# Mutating a nanobody against a bacterial NUDIX domain-containing protein

The target, a bacterial NUDIX domain-containing protein: MMVERRPVQRHDRMVCFDDGGDRFQMRAAGIALRDGRVLVQNIKGDPTTFLPGGRIDQNESSTTTVMREIDEEFGRVVEVGPLVFVVESFFPEKAQLFHEIGFYYGITVPDDFPYHESDICHRFLEGPVEMEYRWVPATPSALADWSFYPLPLRSRLAVLPASTVHILDAR

The starting nanobody, numbered sequentially: QVQLQESGGGLVQAGGSLRLSCAASGNIFGINSFGWYRQAPGKEREFVAGINPLSTLYADSVKGRFTISRDNAKNTVYLQMNSLKPEDTAVYYCAAFAFGEKTQYWGQGTQVTVSS

Predicted complex (target, then binder):
Amino acid sequence: MMVERRPVQRHDRMVCFDDGGDRFQMRAAGIALRDGRVLVQNIKGDPTTFLPGGRIDQNESSTTTVMREIDEEFGRVVEVGPLVFVVESFFPEKAQLFHEIGFYYGITVPDDFPYHESDICHRFLEGPVEMEYRWVPATPSALADWSFYPLPLRSRLAVLPASTVHILDAR
Amino acid sequence: QVQLQESGGGLVQAGGSLRLSCAASGNIFGINSFGWYRQAPGKEREFVAGINPLSTLYADSVKGRFTISRDNAKNTVYLQMNSLKPEDTAVYYCAAFAFGEKTQYWGQGTQVTVSS
Repeated sequence: MMVERRPVQRHDRMVCFDDGGDRFQMRAAGIALRDGRVLVQNIKGDPTTFLPGGRIDQNESSTTTVMREIDEEFGRVVEVGPLVFVVESFFPEKAQLFHEIGFYYGITVPDDFPYHESDICHRFLEGPVEMEYRWVPATPSALADWSFYPLPLRSRLAVLPASTVHILDAR
Repeated sequence: QVQLQESGGGLVQAGGSLRLSCAASGNIFGINSFGWYRQAPGKEREFVAGINPLSTLYADSVKGRFTISRDNAKNTVYLQMNSLKPEDTAVYYCAAFAFGEKTQYWGQGTQVTVSS
């Protein structure tokens, strides 16, 4: 008979918790492609880039997460297409295991969506943190130059698969 | 909460070298990358160098002279500064970035002074 269970440490409304120093989270992000380029984001000053998105809230679908994050950051409604990738990631490089499940959707942006061929196309201030957005070539070499994560997607964004692909990223 | 503590600053003659350290402590699980920034009197803080597990990035003004590196076992980031010039004089800050939390952390800074 279980009399008492130690509470799991939860992060507000997001599907994110820490247990014994290990972290689990769920993330959803959009793949926007235009003219052979993909939209990426980074915190200003951070050398690492990511697809636009965020952690999934409780009772929120991953498609709603993508739409919500883009609306919050750009003030734009996007069309969320099919689920392209589910990436299961394990990052033992930290002192404790970091475990993430990421849902990656193809998205269609409107024609007047921010775009710049070679520089930052949009900025968004989220509290004290400034986010930068740019369109980078969707090639493995360019994504490596921009320190893009997740790693397995660097070779998979130029030509998207016709059906959902599950990727195990166990580094 | 993440704490960053810089050390290794000081006074050095032009052409000399210094090595800065940034020790990270606290809840570092969400940290994906680190950077070095500097701020000269009356100027805005500017990027110097950045590092994540796979790559490094440098401002054009320091490329070839400065090297960023990290020791994951010590949770410490370094900036090796060679061939120092008077224009490198600034307070140097360490930053850490937690993309998942969409947040950043800053150290208190360490003074580097390069005399001619």

All structures and binding outcomes here are computed, not measured in a laboratory.

## Round 1: G30I/L54A/T103A

In the binder, G30 (CDR1) grazes target R23, L54 (CDR2) rests against target Y149 and L151, and T103 (CDR3) brushes target I43 and V129. Would ordering G30I/L54A/T103A give a better binder?

Prediction: No, a far worse one. No reliable binding pose emerges, so contacts cannot show which mutation is responsible. The starting design remains the incumbent.

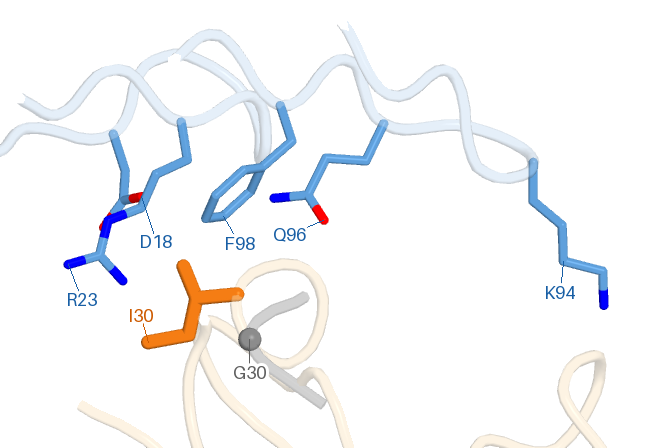
G30I near target D18, R23 and F98, with the old side chain gray, the new one orange and target residues blue. Here and below, any dashes link polar atoms that lie close in one sampled model; the description keeps to bonds found in a majority of the models.

## Round 2: S55K/T56A/L57I

In CDR2, S55 hydrogen-bonds to target S147, T56 has no lasting contact, and L57 leans on target P47. What does S55K/T56A/L57I do to binding?

Prediction: It enhances binding, and all three mutations are kept. Binder K55 meets target P47 and hydrogen-bonds to the target's D145 backbone, I57 covers target G45 and P47, and A56 stays free. The pose shifts: binder N32 moves its hydrogen bond from target D46 to T48, framework Y37 moves its own from the target's G45 backbone to that of K44, and framework F47 reaches target G45. A closer fit around this target loop may explain the gain.

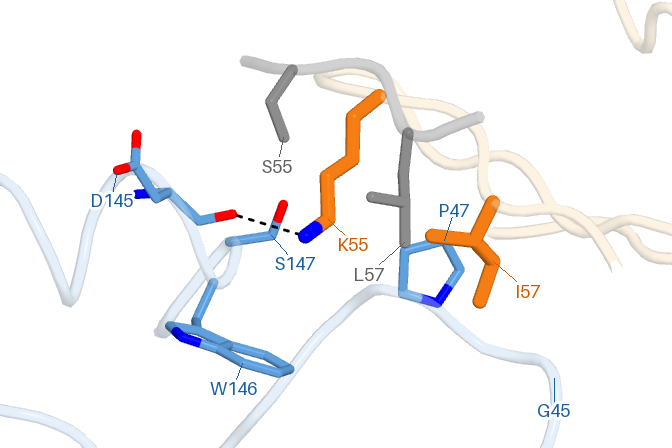
S55K and L57I beside target G45, P47, D145 and S147.

## Round 3: G30I/L54A

Binder G30 now has no steady partner, while L54 lies against target S147. Is G30I/L54A worth synthesizing for tighter binding?

Prediction: Yes, likely worth it, and it becomes the incumbent. I30 packs against target R23, perhaps supplying nonpolar contact that glycine cannot. A54 only skims target S147, and binder F29 loses target Q96. This casts suspicion on T103A in round 1, although CDR2 has also changed since then.

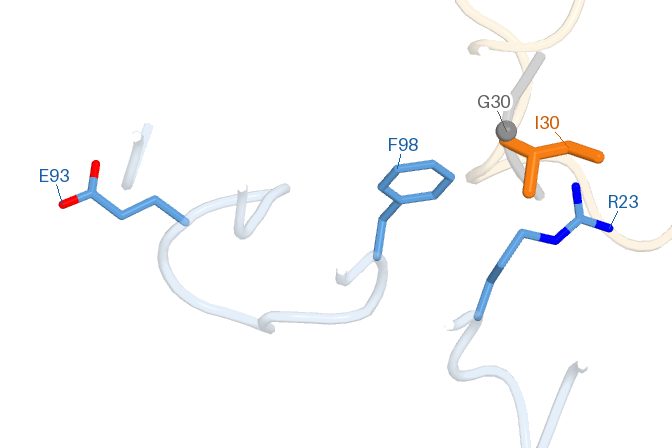
G30I with target R23, E93 and F98.

## Round 4: I57F/E101M

Binder I57 covers target G45 and P47, and E101 in CDR3 forms salt bridges with target R23 and R55. Should I57F/E101M go into affinity maturation?

Prediction: No; it seems to undermine binding severely, leaving no trustworthy pose. Methionine cannot form those salt bridges, and phenylalanine may crowd the target loop. Either could be responsible.

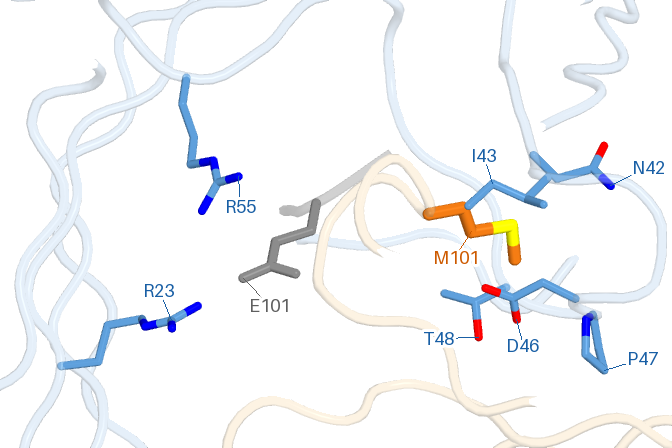
E101M overlaid on the incumbent's pose, near target R23 and R55.

## Round 5: S33R/I57N

S33 in CDR1 hydrogen-bonds to target D46 and T48, on the same loop that binder I57 touches. Does S33R/I57N make the association less stable?

Prediction: Yes, much less stable, with no dependable pose. Arginine may be too long for serine's place, and asparagine probably suits target P47 less well than a nonpolar side chain does.

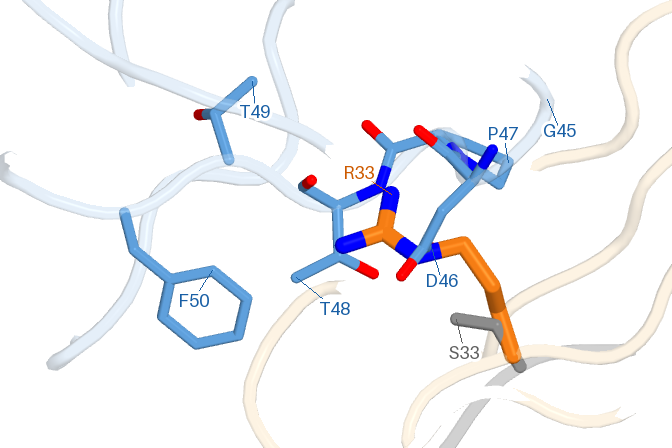
S33R overlaid on the incumbent's pose, near target D46, P47 and T48.

## Round 6: F34Y/Q104L

F34 in CDR1 makes no steady target contact, and Q104 in CDR3 rests on target I43. Would the nanobody bind better or worse after F34Y/Q104L?

Prediction: Better, and both mutations carry forward. L104 sits against target I43 and V129, while Y34 still has no partner. Binder F97 gains contact with target G45, and N27 loses a hydrogen bond to target D18. A medium-sized aliphatic side chain plausibly suits the hydrophobic patch, though Y34 could contribute indirectly.

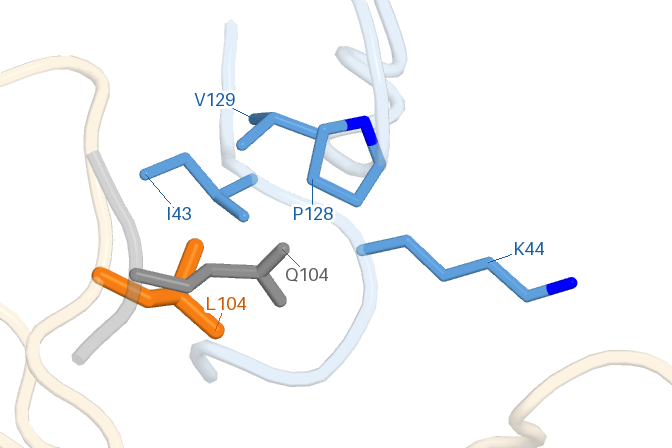
Q104L beside target I43 and V129.

## Round 7: S33H/E101K

Binder S33 hydrogen-bonds to target D46 and T48, and E101 pairs with target R23 and R55. Would ordering S33H/E101K improve on the incumbent?

Prediction: No, it gives a far worse binder that cannot be placed with confidence. Lysine would put positive charge beside two arginines, and histidine may not fit where serine does.

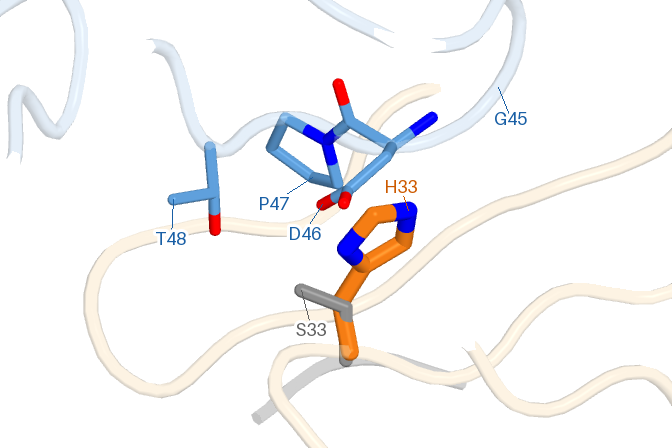
S33H overlaid on the incumbent's pose, near target D46 and T48.

## Round 8: T103S/L104Q

In CDR3, T103 lightly touches target I43 and V129, and L104 packs against both. What does T103S/L104Q do to binding?

Prediction: It impairs binding. S103 and Q104 keep the same partners, so contacts alone do not explain the loss. Polar glutamine may match the patch less well, or threonine's methyl group may matter.

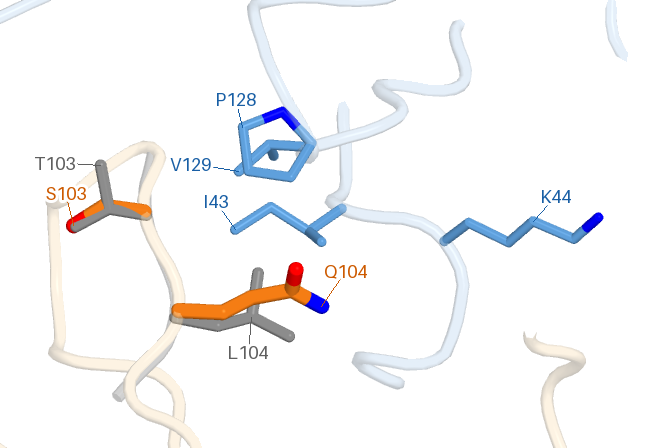
T103S and L104Q beside target I43 and V129.

## Round 9: K55R/E101T/K102Y

Binder K55 engages target P47 and D145, and E101 bridges target R23 and R55. K102 in CDR3 forms salt bridges with target E69 and E73, hydrogen-bonds to the target's G53 backbone and touches its M131. Is K55R/E101T/K102Y worth making for tighter binding?

Prediction: No, it probably binds far worse, and no convincing pose appears. Removing both CDR3 charges is a likely cause, though the effect of K55R cannot be separated.

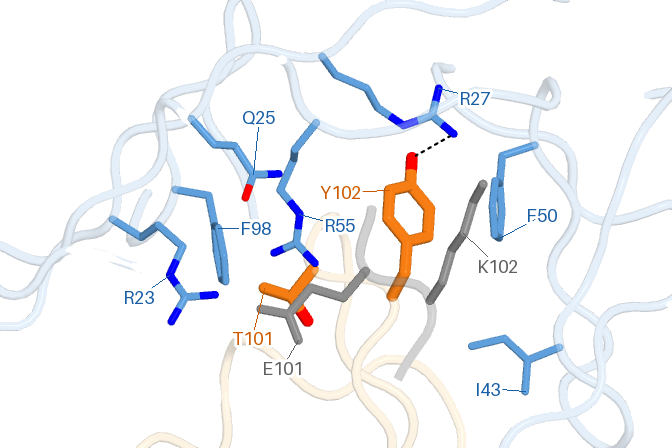
E101T and K102Y among target R23, R27, F50 and R55.

## Round 10: F29D/N52K/L104N

F29 in CDR1 lies against target G21 and L97. N52 in CDR2 touches target P47 and hydrogen-bonds to target T48 and S147, while L104 covers target I43 and V129. Does F29D/N52K/L104N belong in affinity maturation?

Prediction: No; it seems to weaken binding greatly, and the pose is unresolved. Two hydrophobic side chains become polar, and lysine probably cannot reproduce asparagine's hydrogen bonds.

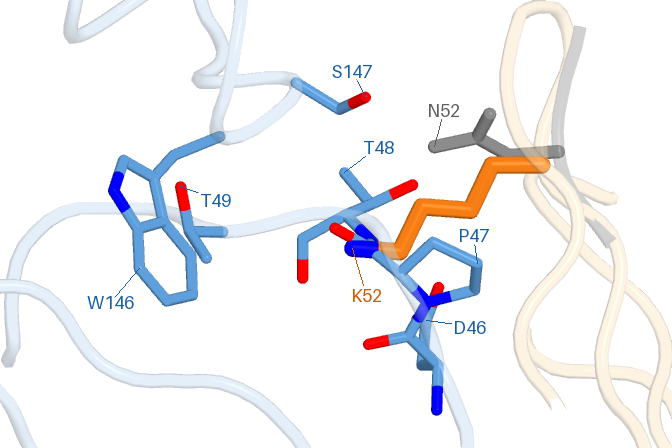
N52K overlaid on the incumbent's pose, near target P47, T48 and S147.

## Round 11: K55T/L104F

Binder K55 reaches target P47 and the D145 backbone, and L104 meets target I43 and V129. Does K55T/L104F destabilize the association?

Prediction: Yes, greatly, with no reliable pose to inspect. Threonine may be too short to reach target D145, and phenylalanine, although hydrophobic, may be too bulky to replace leucine.

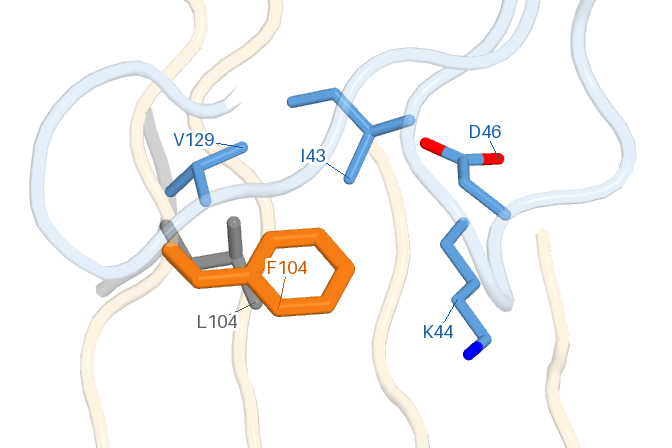
L104F near target I43, K44 and V129.

## Round 12: F29W/K55M/F99Y

Binder F29 contacts target G21 and L97, and K55 contacts target P47 and D145. F99 in CDR3 nestles among target F91, F98 and Y149. Is binding better or worse after F29W/K55M/F99Y?

Prediction: Much worse, apparently, and no pose is credible. The changes look modest, but methionine lacks lysine's hydrogen-bonding amine, tryptophan adds bulk, and tyrosine may bury a hydroxyl in the aromatic cluster.

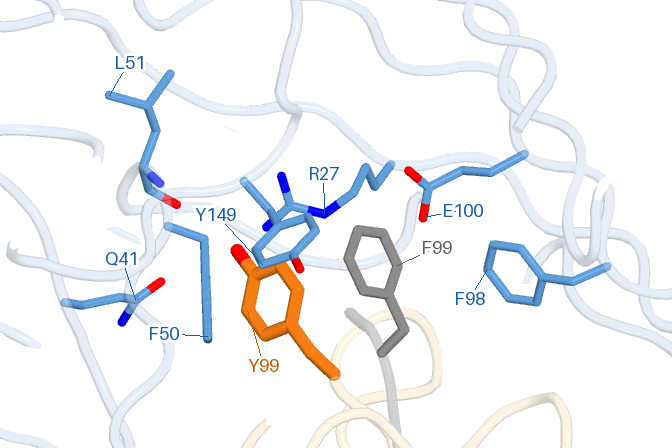
F99Y overlaid on the incumbent's pose, near target F50, F98 and Y149.

## Round 13: A56S/L104Q

A56 in CDR2 has no lasting partner, and binder L104 rests on target I43 and V129. Would ordering A56S/L104Q give a better binder?

Prediction: No, a worse one. S56 remains free, and Q104 keeps both neighbors. Rounds 6 and 8 point the same way, suggesting that this patch prefers leucine's nonpolar surface to glutamine's amide, although that exchange is never tested alone.

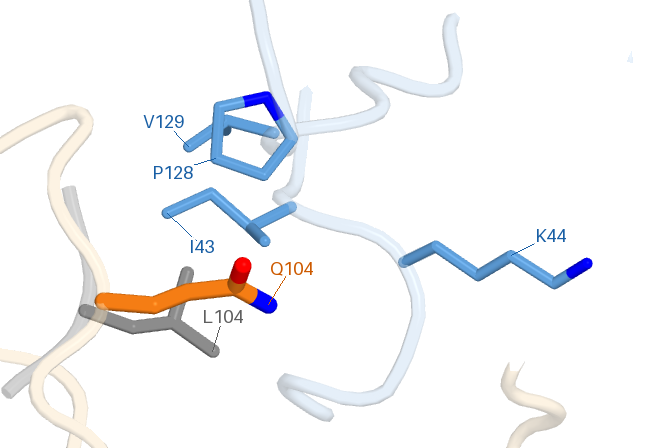
L104Q beside target I43 and V129.

## Round 14: N32Y/G50Y

N32 in CDR1 hydrogen-bonds to target T48, and G50 in CDR2 just brushes target G45 and P47. How does N32Y/G50Y affect binding?

Prediction: It impairs binding severely, and the nanobody finds no settled pose. Two large rings may leave too little room for the target loop.

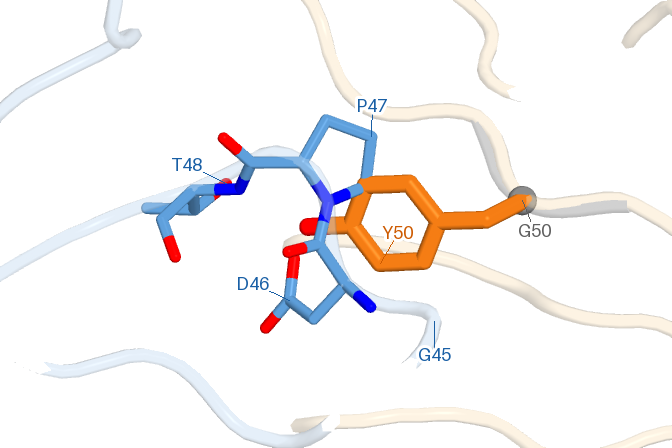
G50Y overlaid on the incumbent's pose, near target G45 and P47.

## Round 15: N52S/G100S/K102M

Binder N52 hydrogen-bonds to target T48 and S147, G100 in CDR3 grazes target Q25, and K102 pairs with target E69 and E73. Is N52S/G100S/K102M worth synthesizing?

Prediction: No, it probably binds far worse, with no dependable pose. Methionine keeps much of lysine's length but loses its charge. Serine may also be too short at binder position 52, or restrict the CDR3 backbone at 100.

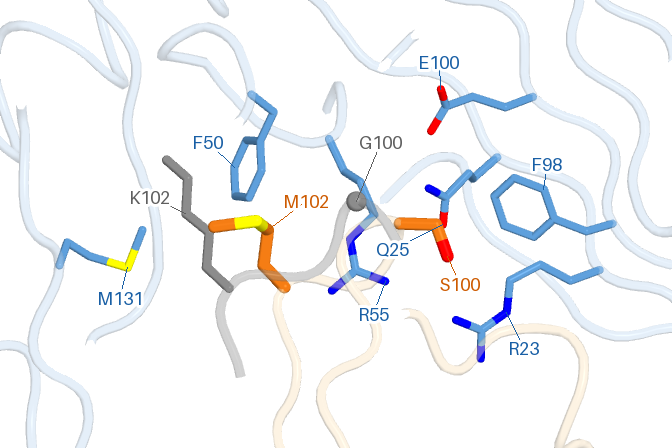
G100S and K102M overlaid on the incumbent's pose, near target Q25, R55 and M131.

## The resulting design

The best design is the incumbent from round 6, carrying G30I/F34Y/L54A/S55K/T56A/L57I/Q104L. It is predicted to bind far better than the starting nanobody, with moderate confidence in the modelled interface.

Its sequence: QVQLQESGGGLVQAGGSLRLSCAASGNIFIINSYGWYRQAPGKEREFVAGINPAKAIYADSVKGRFTISRDNAKNTVYLQMNSLKPEDTAVYYCAAFAFGEKTLYWGQGTQVTVSS

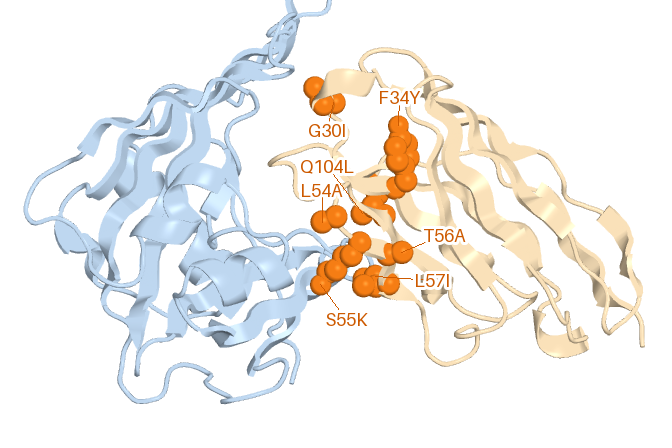
The whole final complex, with the target pale blue, the binder pale orange and side chains that differ from the start as orange spheres.

## What this target wants from a binder

Mutations always come in groups here, so preferences at single positions are inferences. In CDR3, the predictions favor complementary charges: acidic E101 facing target R23 and R55, and basic K102 facing target E69 and E73. Nonpolar contacts flank them, with binder F97 on target I43, F99 among target F91, F98 and Y149, and aliphatic L104 on target I43 and V129.

Around the target's K44–T48 loop, they favor compact hydrogen-bonding side chains at binder N32, S33 and N52, glycine at 50, isoleucine at 57, and a lysine at 55 that reaches the target's D145 backbone. In CDR1, they favor hydrophobic F29 against target G21 and L97, and I30 against target R23.

The predictions argue against removing or reversing the CDR3 charges, crowding the target loop with large side chains, and making hydrophobic contacts polar or bulkier.